A glutamate on one of the target's helices lies within reach of all three CDR loops of the starting binder, a 126-residue nanobody. The target is a protein from Pseudonocardiaceae described as a multidrug resistance efflux pump, and the sequence here may be just one domain of it. All structures and binding effects below come from computer prediction, and none from laboratory measurement.

Target sequence: MSSLTELVAALRDTEAKLDEARQQLTTGRRALSETQAALTRLDPDHPETVVPPELSRADDQLERTLTTLSHVVETLRAFAMRL

Starting nanobody: QVQLQESGGGLVMTGGSLRLSCAVSGRGINLYKLAWFRQAPGKEREFVSGMSWNTGFSYSADSVKDRFTISRDKTKNTVYLQMNSLKPEDTAVYYCAAAPNFVALYSLTPEEVDYWGQGTQVTVSS

A model of the two together, with the target as the first chain:
């Protein structure tokens, strides 16, 4: 009895921690966006001269990570429902 | 401030193809993701496909990912939606949209869009 209950509890705890990580990554994306906006104001017609391309690439990686975490959370939910 | 104008809609037979264009103008486009939404009669606007203007990273809804491709041409300031293997259920008004780059494409909703185009009608006949 306790082993299945413990497994379900562990799955729910994992889901909660992944949601927390998603929130932190989203906060970082907002900060990254605000930095890109500030840099763009230095040369609005040619932002490529003032915005390092690393910032755009980091945003892409964060998007990919957030998409993956969303799929993992859905997978965990589906698995837990079968127990 | 970003301005969006769609073109390329029309009537097409089932199995056919269309290419939609969205002319983009204004400053700060590098701070936005561009996306296509569609709205069928009596339904809500739904996400179709979107991309980062800067990098070209793209994401498409599962229902169209095998048939529709988003792309852009920075020299023409234009975003495209290539629609292949069209079905009657693809019939809708298609809208070009711009949302802040911190908004994720996989969960993009109409409420997160800052700028809309006027829309272009796509009709797929059987």
């Amino acid at each position: 009895m306790s082993s299945l209950t413990e497994l379900v509890a562990a799955l729910r705890d994992t889901e909660a921690k992944l949601d927390e990580a998603r929130q932190q990554l989203t906060t970082g994306r907002r900060a990254l966006s605000e930095t890109q906006a500030a840099l763009t104001r230095l040369d609005p017609d040619h932002p490529e001269t003032v915005v390092p391309p690393e910032l755009s690439r980091a945003d892409d990686q964060l998007e990919r990570t957030l998409t993956t975490l969303s799929h993992v959370v859905e997978t965990l939910r589906a698995f837990a429902m079968r127990l | 401030q970003v301005q969006l104008q769609e073109s390329g809609g029309g009537l097409v037979m089932t199995g056919g193809s269309l290419r939609l264009s969205c002319a983009v103008s204004g400053r700060g486009i590098n701070l936005y993701k561009l996306a296509w939404f569609r709205q069928a009669p009596g339904k809500e606007r739904e996400f179709v496909s979107g991309m980062s203007w800067n990098t070209g990273f793209s994401y498409s809804a599962d229902s169209v990912k095998d048939r529709f491709t988003i792309s852009r041409d920075k020299t023409k300031n234009t975003v495209y939606l290539q629609m292949n293997s069209l079905k009657p259920e693809d019939t809708a008004v298609y809208y070009c949209a711009a949302a802040p780059n911190f908004v994720a494409l996989y969960s993009l909703t109409p409420e997160e869009v800052d700028y809309w185009g006027q829309g272009t009608q796509v009709t797929v006949s059987s």

Residues are numbered sequentially along each chain, without an antibody numbering scheme. The central glutamate is the target's E63, on a mostly helical surface rich in charged residues. Every mutation is made in the binder and judged against the current lead, which at first is the starting design.

Q: Trial 1 makes L105→F in CDR3, where the leucine rests against the target's E63 and hydrogen-bonds to it through the backbone. Does this cost any predicted binding?

A: No, predicted binding improves, and this variant becomes the current lead. F105 keeps both interactions with E63. Elsewhere, the binder's K33, N101 and Y106 lose their links to the target's D59, S33 and T67, respectively. The broader ring may cover E63 better, but the contacts alone do not explain the gain.

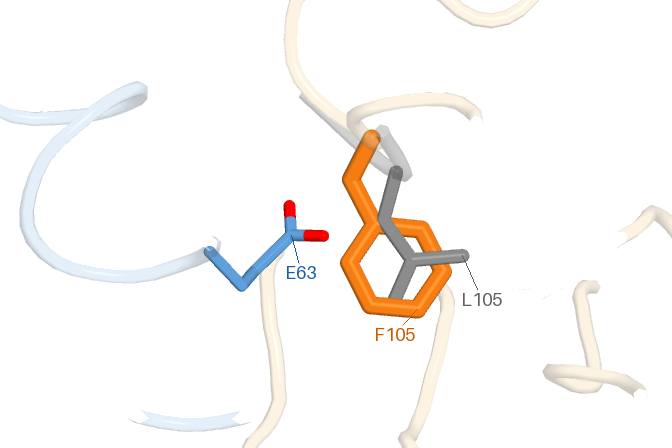
L105→F beside the target's E63, with the old side chain in gray, the new one in orange and target residues in blue. Here and below, any dashes link polar atoms that lie close in one sampled model; only those that persist from model to model count as bonds in the text.

Q: Trial 2 makes R27→K in CDR1. The arginine lies against the target's P44 and forms a salt bridge with D45. A colleague expects weaker binding; does the prediction agree?

A: No, predicted binding is comparable, and the current lead stays. Lysine gives up P44 but keeps the salt bridge, suggesting that either positive side chain can serve beside this target loop.

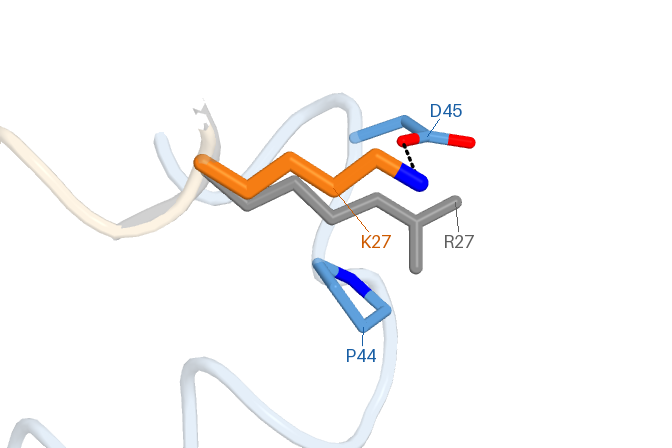
R27→K with the target's P44 and D45.

Q: Trial 3 makes K33→Q in CDR1, replacing a lysine that pairs with the target's E63 while sitting near the like-charged R29. What is the expected outcome?

A: Probably much weaker binding, so the mutation is dropped. The model cannot place this variant on the target with confidence. Glutamine removes any repulsion from R29, but the lost salt bridge seems to matter far more.

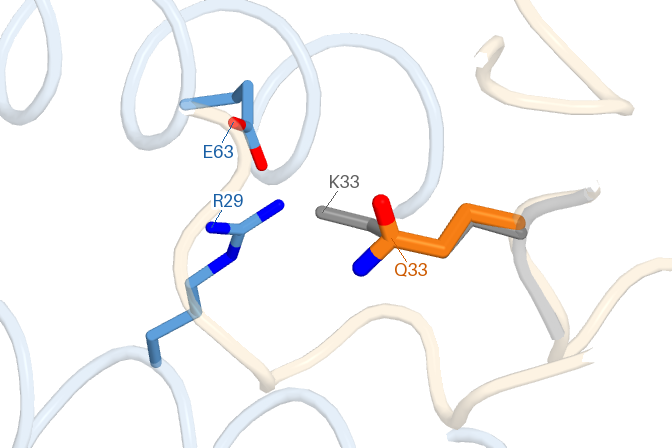
K33→Q laid onto the earlier design's pose, with the target's R29 and E63.

Q: Trial 4 makes A104→D in CDR3, where the alanine only grazes the target's R29 and E63. Is there a cost in modelled binding?

A: No, modelled binding holds, and the current lead is unchanged. The aspartate brings a negative charge close to E63. The binder's F105 loses its packing on E63, while Y106 regains the target's T67. These shifts may roughly cancel.

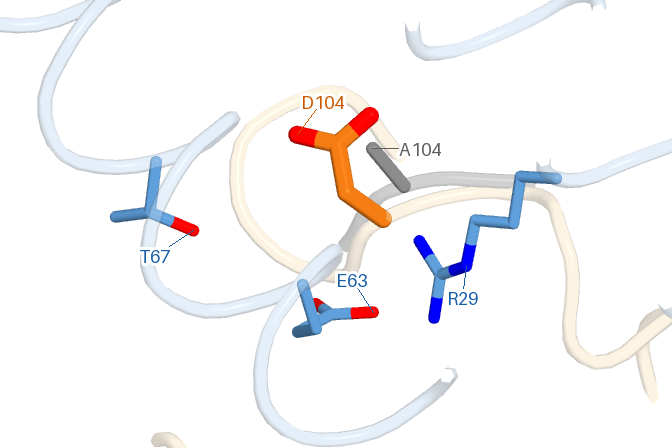
A104→D with the target's R29, E63 and T67.

Q: Trial 5 makes Y106→E in CDR3. The tyrosine lies across the target's S70 and H71 and hydrogen-bonds to E74. Is my colleague right to expect poorer binding?

A: Yes, predicted binding falls, and Y106 stays. Glutamate makes only glancing contact with the target's T67, S70 and H71. It lacks a broad ring to lay on the helix, and its charge is probably a poor match for E74.

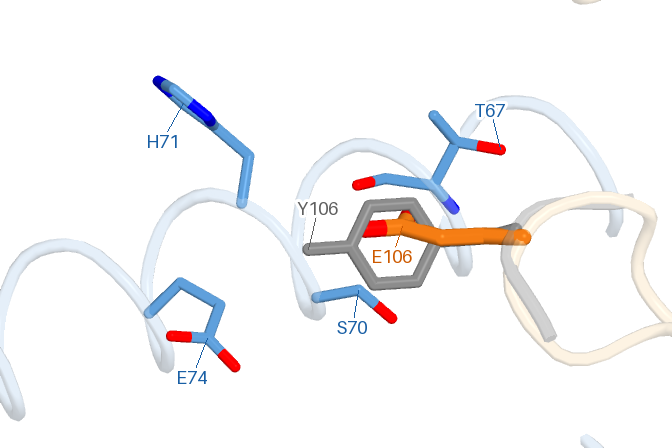
Y106→E with the target's T67, S70, H71 and E74.

Q: Trial 6 makes V103→T in CDR3, at a valine that just brushes the target's R29 and E63. What should we expect for binding?

A: Probably no real change, and the mutation is not adopted. T103 forms a backbone hydrogen bond to R29. Threonine is close to valine in shape, and a side chain so lightly engaged can presumably take a hydroxyl with little consequence.

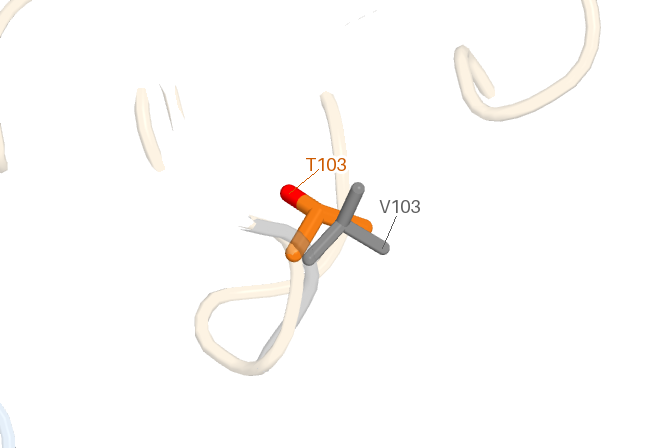
V103→T, with no target residue near enough to be drawn.

Q: Trial 7 makes F102→Q in CDR3, replacing a ring that sits against the target's R29, R30 and S33. Do we give up any predicted binding?

A: Yes, a great deal, and F102 is kept. Glutamine touches the target's S33 and E34 and makes a backbone hydrogen bond to R29, but packs on neither arginine. CDR1 changes too: the binder's R27, N30 and L31 let go of the target's P44, T40 and Q36, respectively. New contacts from the binder's N30, A104 and Y106 do not compensate. Arginines pack well against flat rings, so losing the ring may unsettle the whole interface.

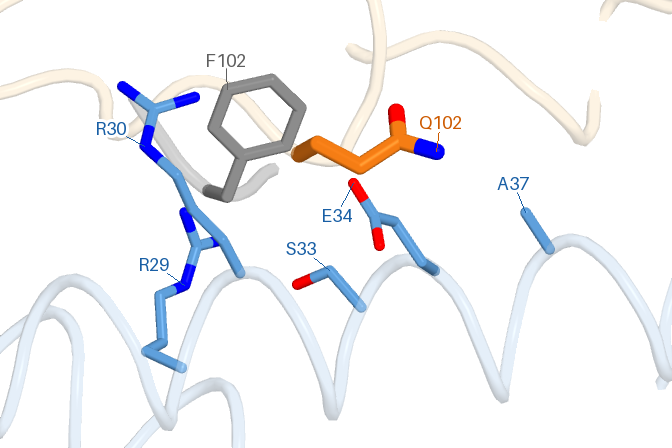
F102→Q with the target's R29, R30, S33, E34 and A37.

Q: Trial 8 makes N30→V in CDR1. The asparagine hydrogen-bonds to the target's T40 and leans on P47. My colleague thinks the variant will bind less well; is that the prediction?

A: Yes, and by a wide margin, so N30 remains. No reliable bound arrangement emerges. Valine's side chain cannot hydrogen-bond to T40, and its branching may also distort the loop, though neither explanation can be checked without a trustworthy structure.

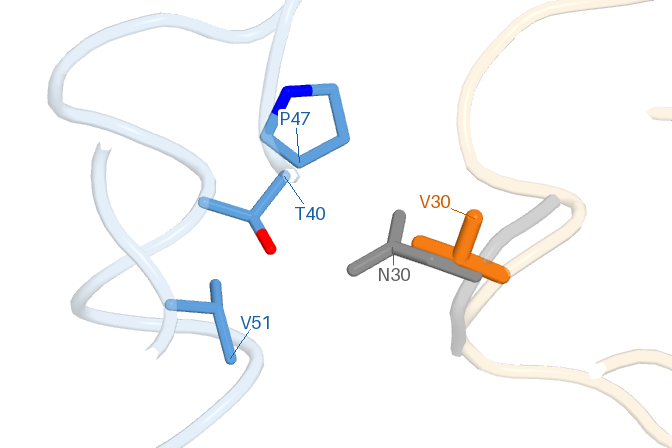
N30→V with the target's T40, P47 and V51.

Q: Trial 9 makes F102→V, again replacing the CDR3 ring that covers the target's R29, R30 and S33. What is the likely effect on binding?

A: Predicted binding diminishes, and the current lead stands. Valine still touches both arginines but no longer reaches S33. The loss is smaller than with glutamine, which suggests that a small hydrophobic group does part of the ring's job.

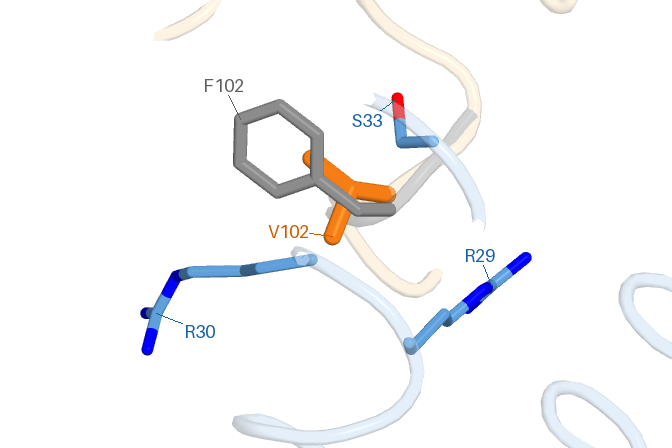
F102→V with the target's R29, R30 and S33.

Q: Trial 10 makes F57→L in CDR2, where the phenylalanine presses on the target's E63 and R64. Does the swap cost anything in computed binding?

A: No, computed binding rises. This variant, carrying both L105→F and F57→L, becomes the current lead. Leucine keeps E63 and R64 and also packs on the target's D60, a contact phenylalanine had in the starting design but no longer made. The smaller, more flexible side chain may settle better among the carbon stems of these charged residues.

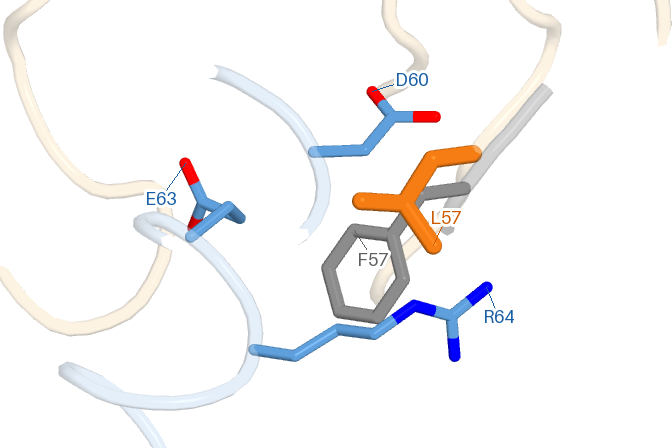
F57→L with the target's D60, E63 and R64.

Q: Trial 11 makes F102→D, putting a negative charge where the CDR3 ring meets the target's R29, R30 and S33. Is it true, as my colleague suspects, that predicted binding suffers?

A: Yes, severely, and the mutation is discarded. Aspartate does touch R30 and form a salt bridge with it, but it leaves R29 and S33 and comes close to the target's negative E34. One exposed charge pair apparently cannot replace the ring's packing, especially with repulsion next door.

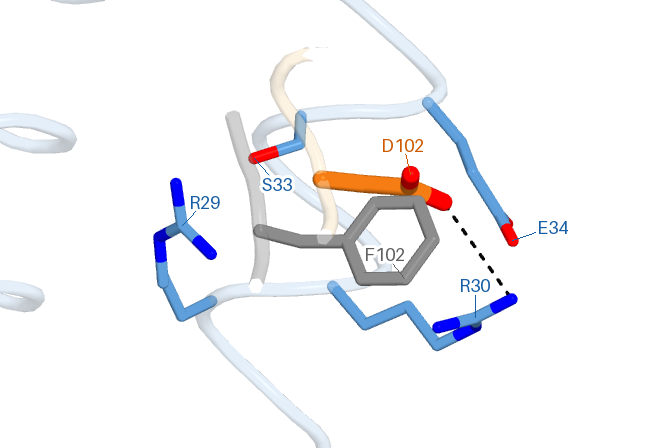
F102→D with the target's R29, R30, S33 and E34.

Q: Trial 12 makes A104→Y, at the CDR3 alanine that scarcely meets the target's R29 and E63. What binding outcome is expected?

A: Probably weaker binding, so A104 stays. Tyrosine hydrogen-bonds to the target's R22 and S70 and rests on L66, which looks favorable and does not account for the decline. Since the smaller aspartate is tolerated here, fitting in a bulky ring may strain the loop.

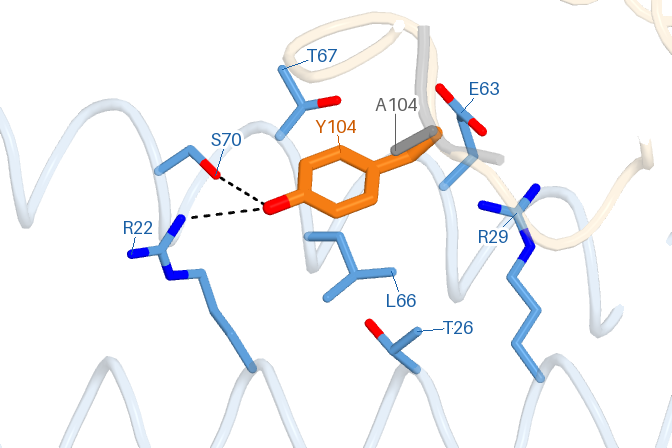
A104→Y with nearby target residues, including R22, L66 and S70.

Q: Trial 13 makes K33→M, at the CDR1 lysine that bridges to the target's E63 close to R29. Is any predicted binding lost?

A: Yes, the predicted loss is large, and K33 is retained. As with glutamine, the model finds no convincing way to seat the binder. Methionine has much of lysine's length and flexibility, so the two results together point to the positive charge as the feature that counts.

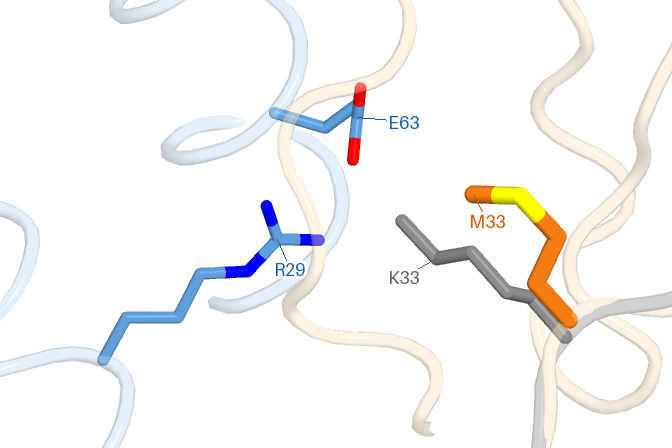
K33→M laid onto the earlier design's pose, with the target's R29 and E63.

Q: Trial 14 makes Y59→L in CDR2, where the tyrosine rests on the target's T67. My colleague expects this to weaken binding; what does the model say?

A: Modelled binding is comparable, and the current lead is kept. Leucine only skims T67, so close packing from this position seems to contribute little.

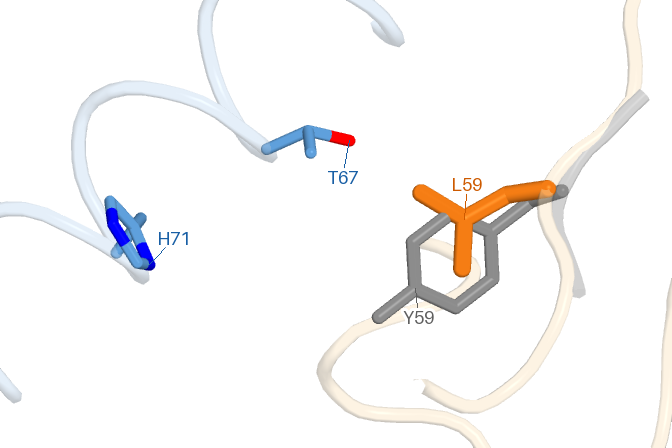
Y59→L with the target's T67 and H71.

Q: Trial 15 makes L31→N in CDR1, replacing a leucine nestled against the target's Q36 and A37. What is the forecast for binding?

A: Probably a sharp decline, and the mutation is rejected. Asparagine keeps A37 but loses Q36. The binder's N30 also comes away from the target's T40 and P47, and the binder's T55 from S56. Leucine's hydrophobic packing may hold its neighbors in place in a way that a polar amide cannot.

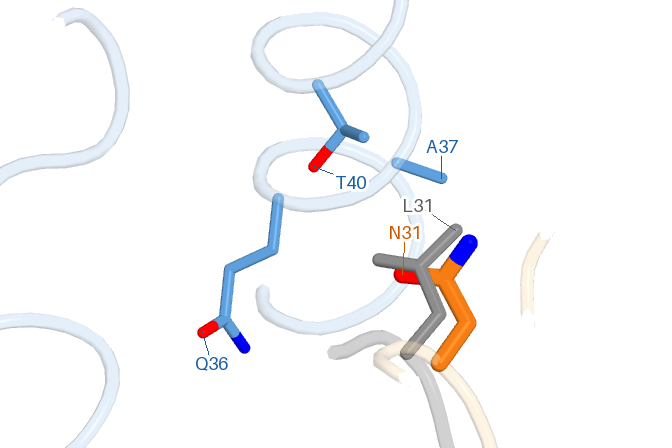
L31→N with the target's Q36, A37 and T40.

Q: Trial 16 makes Y106→F, removing the hydroxyl from the CDR3 tyrosine that covers the target's S70 and H71 and hydrogen-bonds to E74. Does that carry a predicted cost?

A: No, predicted binding holds, and the current lead keeps its tyrosine. Phenylalanine lies against S70, H71 and E74 without the hydrogen bond. Set beside the glutamate result, this suggests that the ring matters more than the hydroxyl.

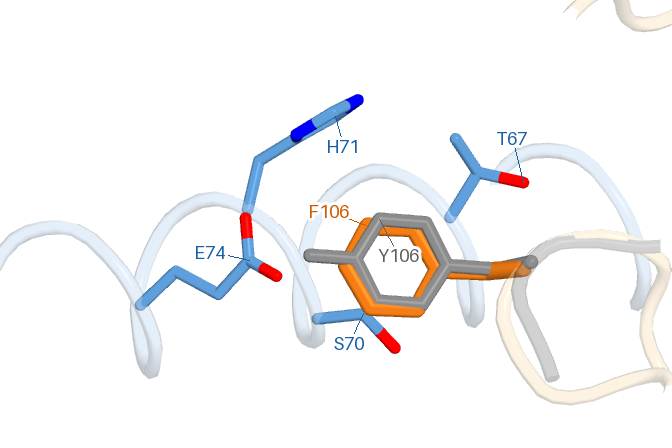
Y106→F with the target's T67, S70, H71 and E74.

Q: Trial 17 makes L31→M, at the CDR1 leucine that contacts the target's Q36 and A37. Would you share my colleague's expectation of poorer binding?

A: Yes, binding is predicted to drop, though less than with asparagine, and L31 stays. Methionine also holds A37 and loses Q36. Being hydrophobic appears to help, but leucine's branched shape seems to fit this patch better.

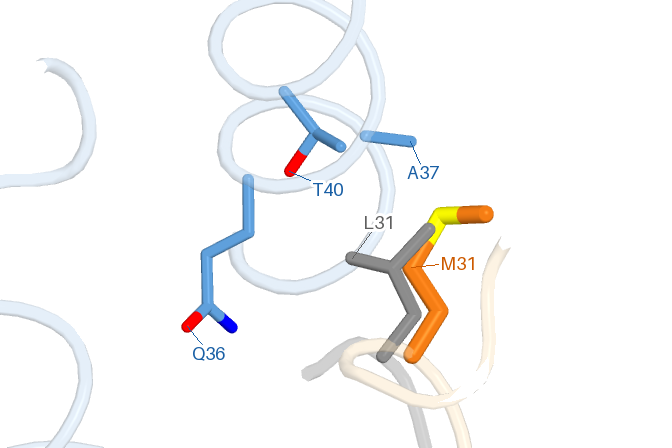
L31→M with the target's Q36, A37 and T40.

Q: Trial 18 makes F102→H, at the CDR3 phenylalanine lying on the target's R29, R30 and S33. How is binding expected to respond?

A: It is probably unchanged, and the current lead remains. Histidine loses S33 but packs on both arginines and hydrogen-bonds to R30. It is the only replacement tried here that preserves predicted binding, and the only aromatic one, which supports the idea that these arginines favor a flat ring.

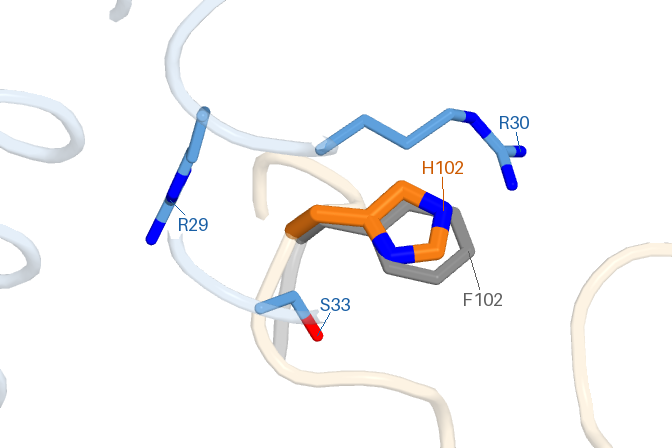
F102→H with the target's R29, R30 and S33.

The best design overall comes from trial 10 and carries F57→L and L105→F. It is predicted to bind far better than the starting nanobody, although confidence in its modelled interface is only moderate.

Final nanobody: QVQLQESGGGLVMTGGSLRLSCAVSGRGINLYKLAWFRQAPGKEREFVSGMSWNTGLSYSADSVKDRFTISRDKTKNTVYLQMNSLKPEDTAVYYCAAAPNFVAFYSLTPEEVDYWGQGTQVTVSS

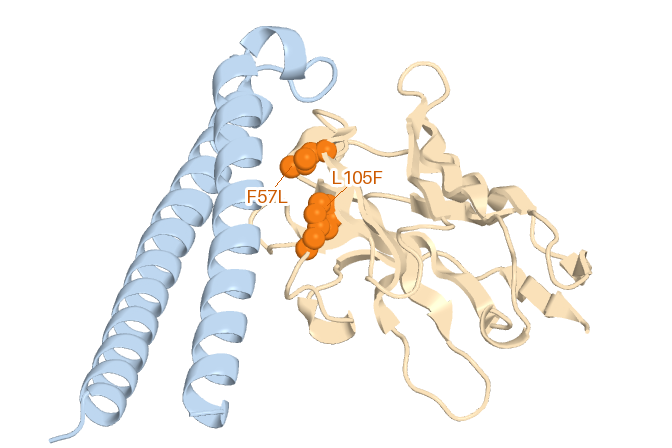
The final complex, with the target in pale blue, the binder in pale orange and the side chains that differ from the start as orange spheres.

The predictions favor a binder that surrounds the target's E63 with a positive charge from K33 and hydrophobic packing from L57 and F105. They also favor an aromatic ring at binder position 102, phenylalanine or histidine, against the target's R29 and R30, and another at 106, tyrosine or phenylalanine, over S70 and H71. In CDR1, they call for leucine at 31 against the target's Q36 and A37, and asparagine at 30 beside T40 and P47.

Binder positions 27, 59 and 103 each tolerate the one substitution tried, and 104 accepts aspartate but not bulky tyrosine. The predictions argue against neutralizing K33, replacing N30 or L31, and trading the rings at 102 and 106 for non-aromatic side chains, even when a new salt bridge results. Charged as this surface is, the modelled interface seems to depend as much on well-shaped packing as on charge pairing.